# Reading the interface between a minibinder and pseudoazurin

The target is pseudoazurin, a bacterial electron-transfer protein, and the binder is a helical miniprotein of 64 residues. All structures and binding effects here are computed rather than measured.

Target sequence: MKKSLFALLLTASVSAFAANYEVKMLNNGAEGGMVFEPGFVKAAVGDTVTFKPTHKGHWVQSKAVPEGVEGFLSEEDKEFTLKLTKEGVYVYTCPPHRLMNMSGVIQAGKAVNKAQAQAAVEEMEKRAMQNKGRLKKYLEQVK

Starting binder: QEEINFEKMPQTDDDLVRYALYVLRKAKKDGDENDVEAYKAVVRFFIANGIADDYLEEARELLQ

The binder sits mostly against target loops. Its Met9 and Pro10 rest on target Trp59. From helix 1, Asp13 forms a salt bridge with target Arg98, Leu16 covers target Pro96, Arg98 and Leu99, and Tyr19 hydrogen-bonds to target Glu76. Helix 2 runs from target Asn27 past Met34 and Met100 to Met129.

Each candidate is made from the reference, the best design so far, and compared with it. Edits always name binder residues.

## 1. N49W

Binder Asn49, in helix 2, lies against target Met129. For the N49W variant, the predicted strength of binding shrinks sharply. Tryptophan still meets Met129, but binder Ile51 loses its contact with that methionine, so the bulky ring may crowd its neighbor away. The starting design remains the reference.

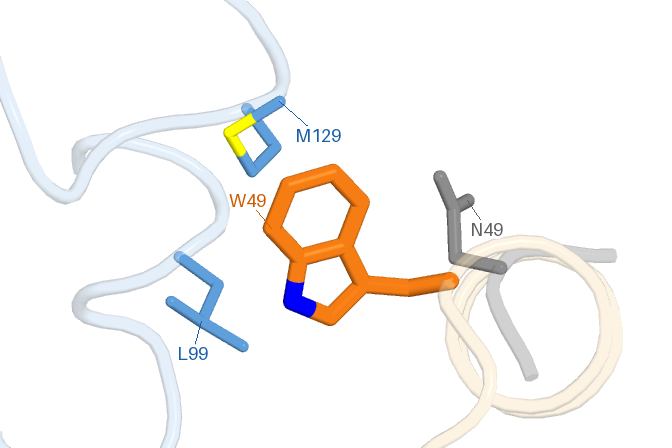
N49W beside target Leu99 and Met129, with the old side chain gray, the new one orange and target residues blue. Here and below, any dashes link polar atoms that lie close in one sampled model; the text goes by what most predictions agree on, which may be fewer bonds.

## 2. L16I

Binder Leu16 touches target Pro96, Arg98 and Leu99. L16I is predicted to be roughly binding-neutral and is not kept. Isoleucine gives up Arg98 but retains the nonpolar partners, which probably matter more here.

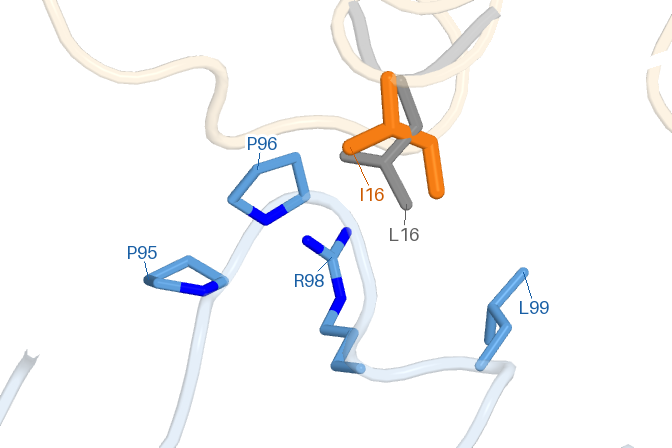
L16I with target Pro95, Pro96, Arg98 and Leu99.

## 3. D15V

Binder Asp15, in helix 1, has no consistent target partner. In this binder, D15V boosts predicted binding and enters the reference.

Valine finds no partner either. Elsewhere, binder Asn34 gains a hydrogen bond to target Asn27, and binder Met9 reaches target Pro96, while binder Pro10 loses its contacts and binder Phe45 leaves target Leu99. Removing the charge may act indirectly, but these mixed shifts offer no clear explanation.

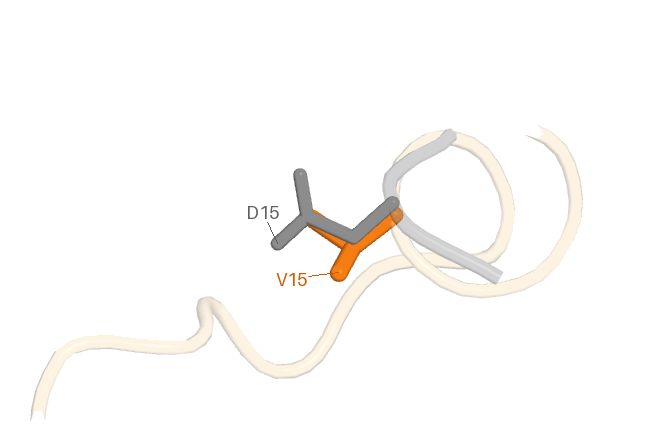
D15V, with no target residue near enough to draw.

## 4. E57D

Binder Glu57, in helix 3, makes no lasting contact with the target. The binding outlook for E57D is likely neutral, and the reference stands. Aspartate also stays off the interface and keeps the charge, so the target presumably sees little difference.

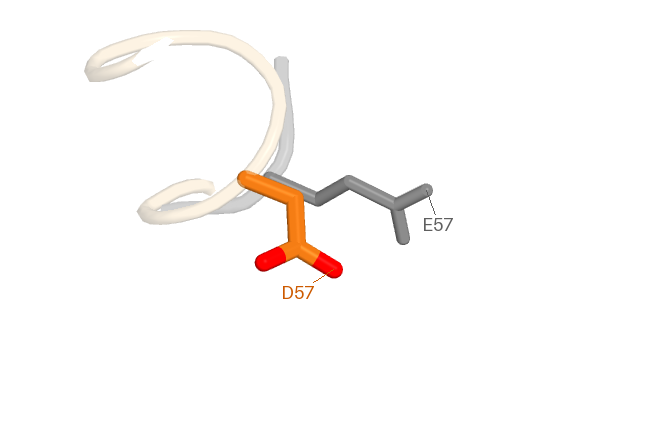
E57D, with no target residue within drawing range.

## 5. F45L and F46R

Binder Phe45 leans on target Met100, Met129 and Gln130, and binder Phe46 shares Met100. With F45L and F46R together, predicted binding strength falls steeply, and both are dropped. The candidate cannot be placed reliably on the target. Trading aromatic rings for a smaller side chain and a charge plausibly spoils the fit against the methionines, though neither edit can be blamed alone.

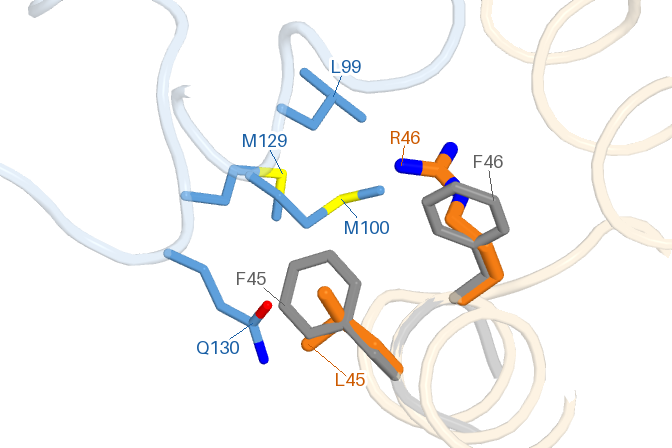
F45L and F46R laid onto the reference pose, with target Leu99, Met100, Met129 and Gln130.

## 6. D35G

Binder Asp35, in helix 2, hydrogen-bonds to target Asn27. D35G is a predicted gain for binding and is carried forward.

Glycine only grazes Asn27, but binder Tyr39 gains a hydrogen bond to the backbone of target Gly57. Binder Glu7 also reaches target Trp59, as binder Met9 leaves target Trp59 and Pro96. Glycine usually costs helix stability, yet removing this side chain may let neighboring residues settle more favorably.

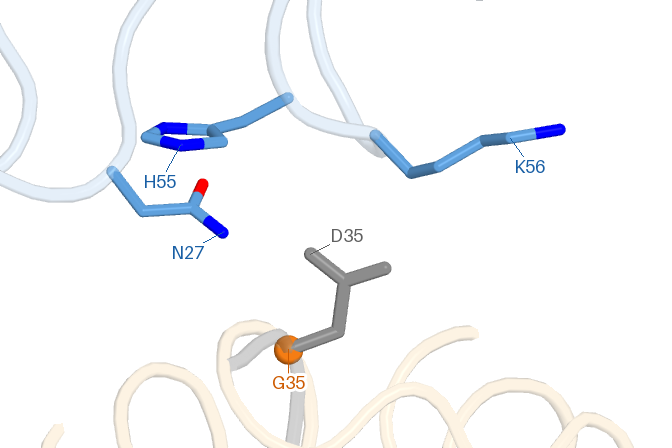
D35G with target Asn27, His55 and Lys56.

## 7. N34Y and V42M

Binder Asn34 hydrogen-bonds to target Asn27 and Asn28 and touches target His55, while binder Val42 meets target Met100. Together, N34Y and V42M greatly reduce modelled binding and are discarded. No dependable pose emerges. Both replacements are larger, so crowding or lost hydrogen bonds could be responsible.

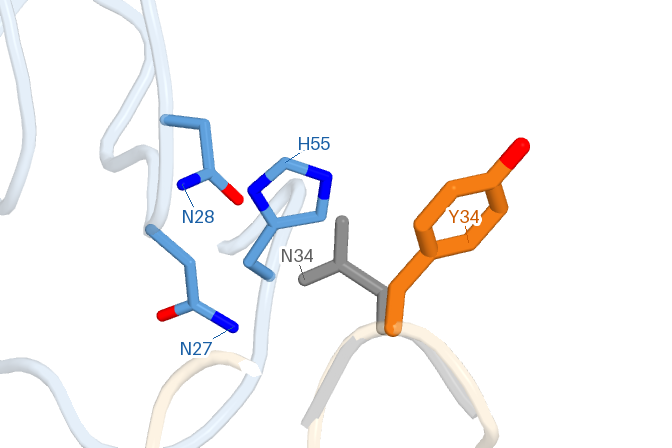
N34Y laid onto the reference pose, with target Asn27, Asn28 and His55.

## 8. D13W and N34V

Binder Asp13 pairs with target Arg98, and binder Asn34 engages target Asn27, Asn28 and His55. The predicted binding outlook for D13W with N34V is strongly negative, so the reference holds. The candidate's placement is uncertain. Tryptophan cannot form the salt bridge, nor valine the side-chain hydrogen bonds, and either loss might matter.

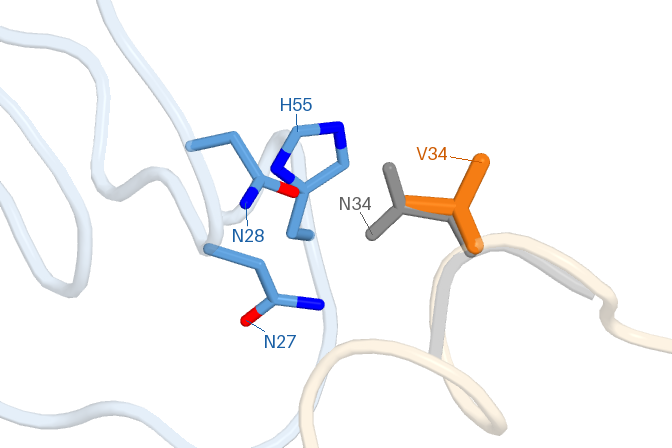
N34V overlaid on the reference pose, near target Asn27, Asn28 and His55.

## 9. L16I and Y19H

Binder Leu16 covers target Pro96, Arg98 and Leu99. Binder Tyr19 nestles among target Gly57, Trp59, Glu76 and Pro96, hydrogen-bonding to Glu76 and the Gly57 backbone. For the variant with L16I and Y19H, the computed strength of binding grows, and both edits join the reference.

Isoleucine keeps leucine's partners, and histidine keeps those hydrogen bonds without pressing against Glu76. Binder Phe6 and Gln11 now reach target Trp59, and binder Phe45 regains target Leu99, although binder Tyr39 loses its bond to Gly57. Since L16I alone was neutral in an earlier reference, the compact histidine is the likelier contributor, but the edits may cooperate.

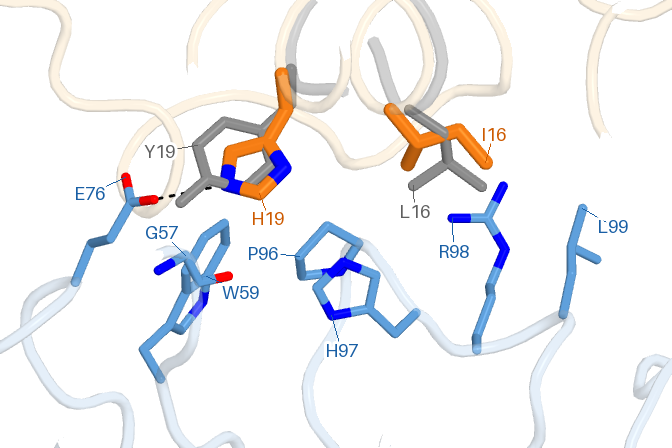
Y19H and L16I with target Gly57, Trp59, Glu76, Pro96, His97, Arg98 and Leu99.

## 10. N34S and Y39K

Binder Asn34 contacts target Asn27 and His55. Binder Tyr39 rests against target Met34 and His97, hydrogen-bonding to His97 and the backbone of target Lys56. N34S with Y39K is a large predicted loss for binding and is set aside. There is no trustworthy pose to inspect. Lysine may substitute poorly for a flat ring, and serine may be too short to reach asparagine's partners.

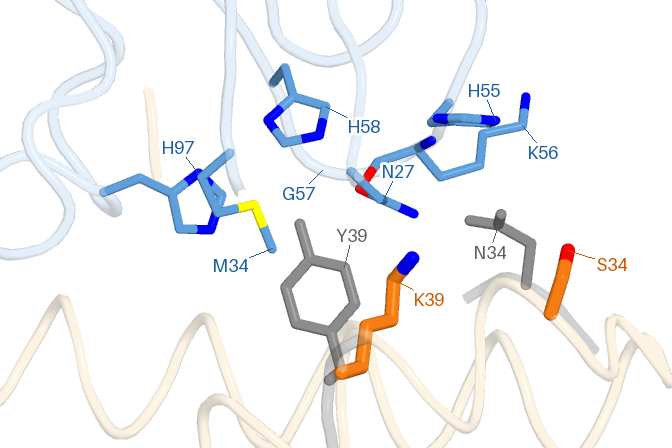
Y39K and N34S laid onto the reference pose, with target Asn27, Met34, His55, Lys56, Gly57, His58 and His97.

## 11. V42T

Binder Val42 sits against target Met100. In this binder, V42T does not appreciably alter predicted binding, so valine stays. Threonine only brushes target Met34 and Met100, suggesting that a similar shape suffices even with looser contact.

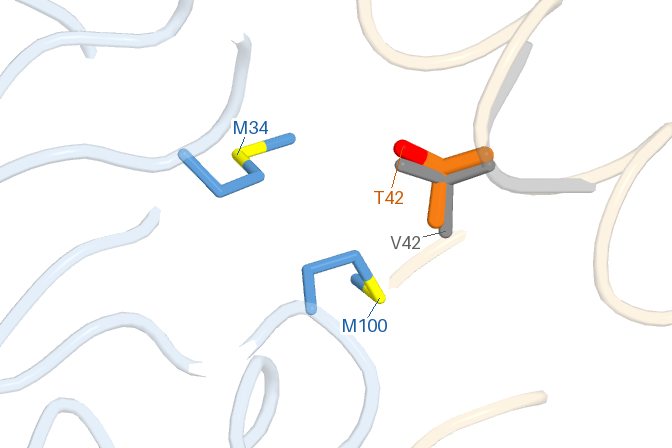
V42T with target Met34 and Met100.

## 12. Y39F

Binder Tyr39 touches target Met34 and His97 and hydrogen-bonds to target Lys56 and His97. The binding outlook for Y39F is likely neutral, and tyrosine is retained. Phenylalanine preserves the ring contacts without those bonds, and binder His19 loses its bond to target Gly57. The ring therefore seems more important than the hydroxyl.

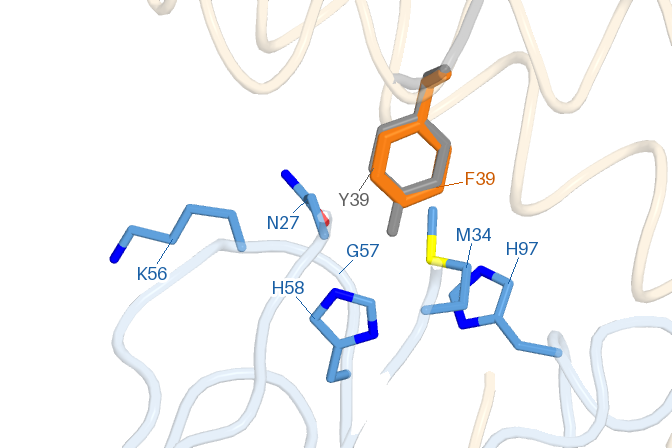
Y39F with target Asn27, Met34, Lys56, Gly57, His58 and His97.

## 13. Q11V

Binder Gln11, in a loop, meets target Trp59 and Pro95, and its backbone hydrogen-bonds to target Arg98. For the Q11V variant, the predicted strength of binding persists, leaving the reference unchanged. Valine trades Trp59 for contact with Arg98, which binder Ile16 releases. The Pro95 contact and the backbone bond survive, which may explain the tolerance.

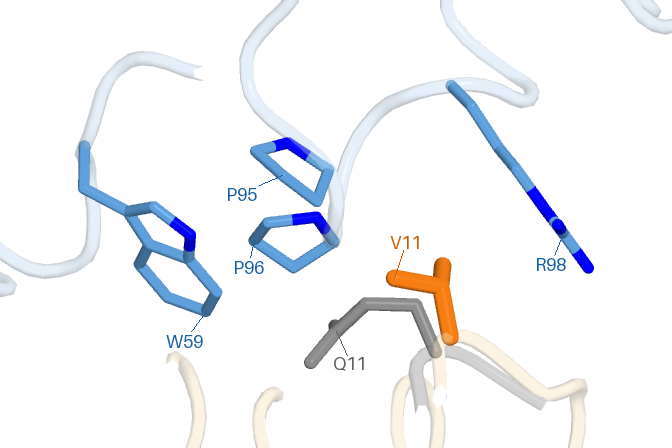
Q11V with target Trp59, Pro95, Pro96 and Arg98.

## 14. E7R and V42I

Binder Glu7 touches target Trp59 and Glu75, close to the like charges of target Glu75 and Glu76. Binder Val42 contacts target Met100. E7R with V42I is about binding-neutral in the prediction, and neither is adopted.

Arginine forms a salt bridge with Glu75 and hydrogen-bonds to the backbones of target Leu73 and Ser74. Isoleucine adds target Met34, but binder Phe46 loses Met100. The effects may cancel, or the new polar bonds may barely repay the cost of shedding water.

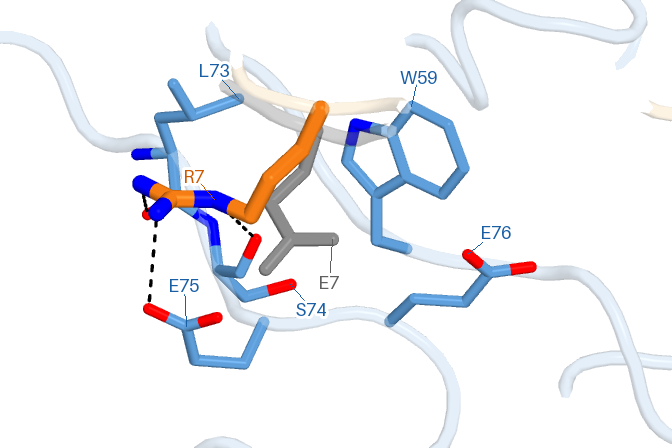
E7R with target Trp59, Leu73, Ser74, Glu75 and Glu76.

## 15. G35S and F46S

Binder Gly35 skims target Asn27, and binder Phe46 lies on target Met100. Together, G35S and F46S severely reduce predicted binding and are not kept.

The pose shifts, with binder Ser35 and Ser46 just reaching target Lys56 and Leu99, respectively. New contacts appear, including a salt bridge from binder Asp13 to target Arg127, but binder Phe6 and Gln11 leave target Trp59, and Gln11 loses its bond to target Arg98. Losing the ring, filling the space beside glycine, or both may unseat helix 2.

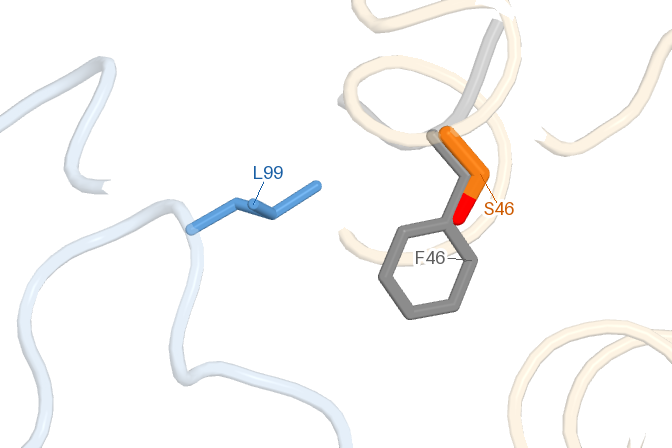
F46S near target Leu99, with the reference binder laid onto the new pose.

## 16. V23H and Y39L

Binder Val23 makes glancing contact with target Lys56, Gly57 and Glu76, while binder Tyr39 engages target Met34, Lys56 and His97. The binding outlook for V23H with Y39L is likely negative, and the reference stays.

Histidine touches Gly57 and hydrogen-bonds to Glu76, but leucine finds no stable partner, and binder Asn34 loses target Asn27 and His55. The missing ring is a plausible cause, though histidine could also disturb the fit.

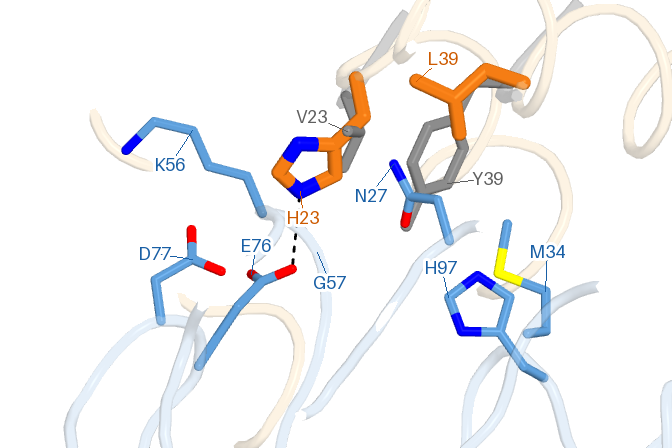
Y39L and V23H with target Asn27, Met34, Lys56, Gly57, Glu76, Asp77 and His97.

## What the predictions favor

The best design is candidate 9, which carries D15V, L16I, Y19H and D35G. It is predicted to bind far better than the start, with a confidently modelled interface.

Final binder: QEEINFEKMPQTDDVIVRHALYVLRKAKKDGDENGVEAYKAVVRFFIANGIADDYLEEARELLQ

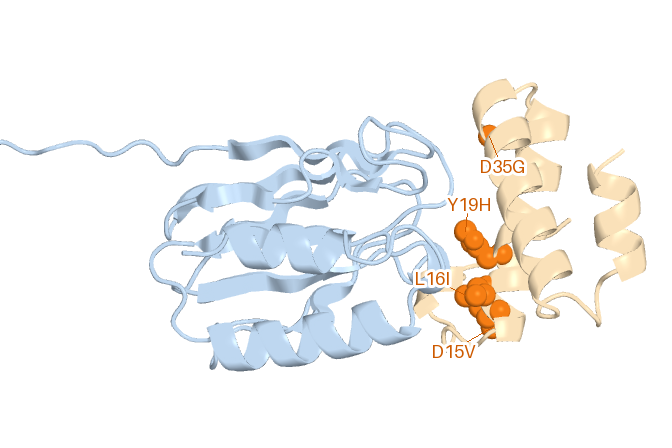
The whole final complex, with the target pale blue, the binder pale orange and side chains that differ from the start as orange spheres.

Along binder helix 2, the predictions favor an aromatic ring at 39, either tyrosine or phenylalanine, against target Met34 and His97, and phenylalanines at 45 and 46 over the patch around target Met100. They prefer glycine to aspartate at binder position 35, tolerate beta-branched residues at 42, and support keeping asparagine at 34 facing target Asn27.

Along binder helix 1, they favor aspartate at 13 beside target Arg98, valine over aspartate at 15, and a branched nonpolar residue at 16. A hydrogen-bonding ring suits position 19, with histidine alongside Ile16 faring best. The preceding loop appears more forgiving.

The predictions argue against great bulk at binder position 49, against replacing the rings at 39, 45 and 46 with smaller or charged groups, and against giving up the polar contacts at 13 and 34. Apart from position 49, those warnings come from paired edits, so each position's share remains uncertain.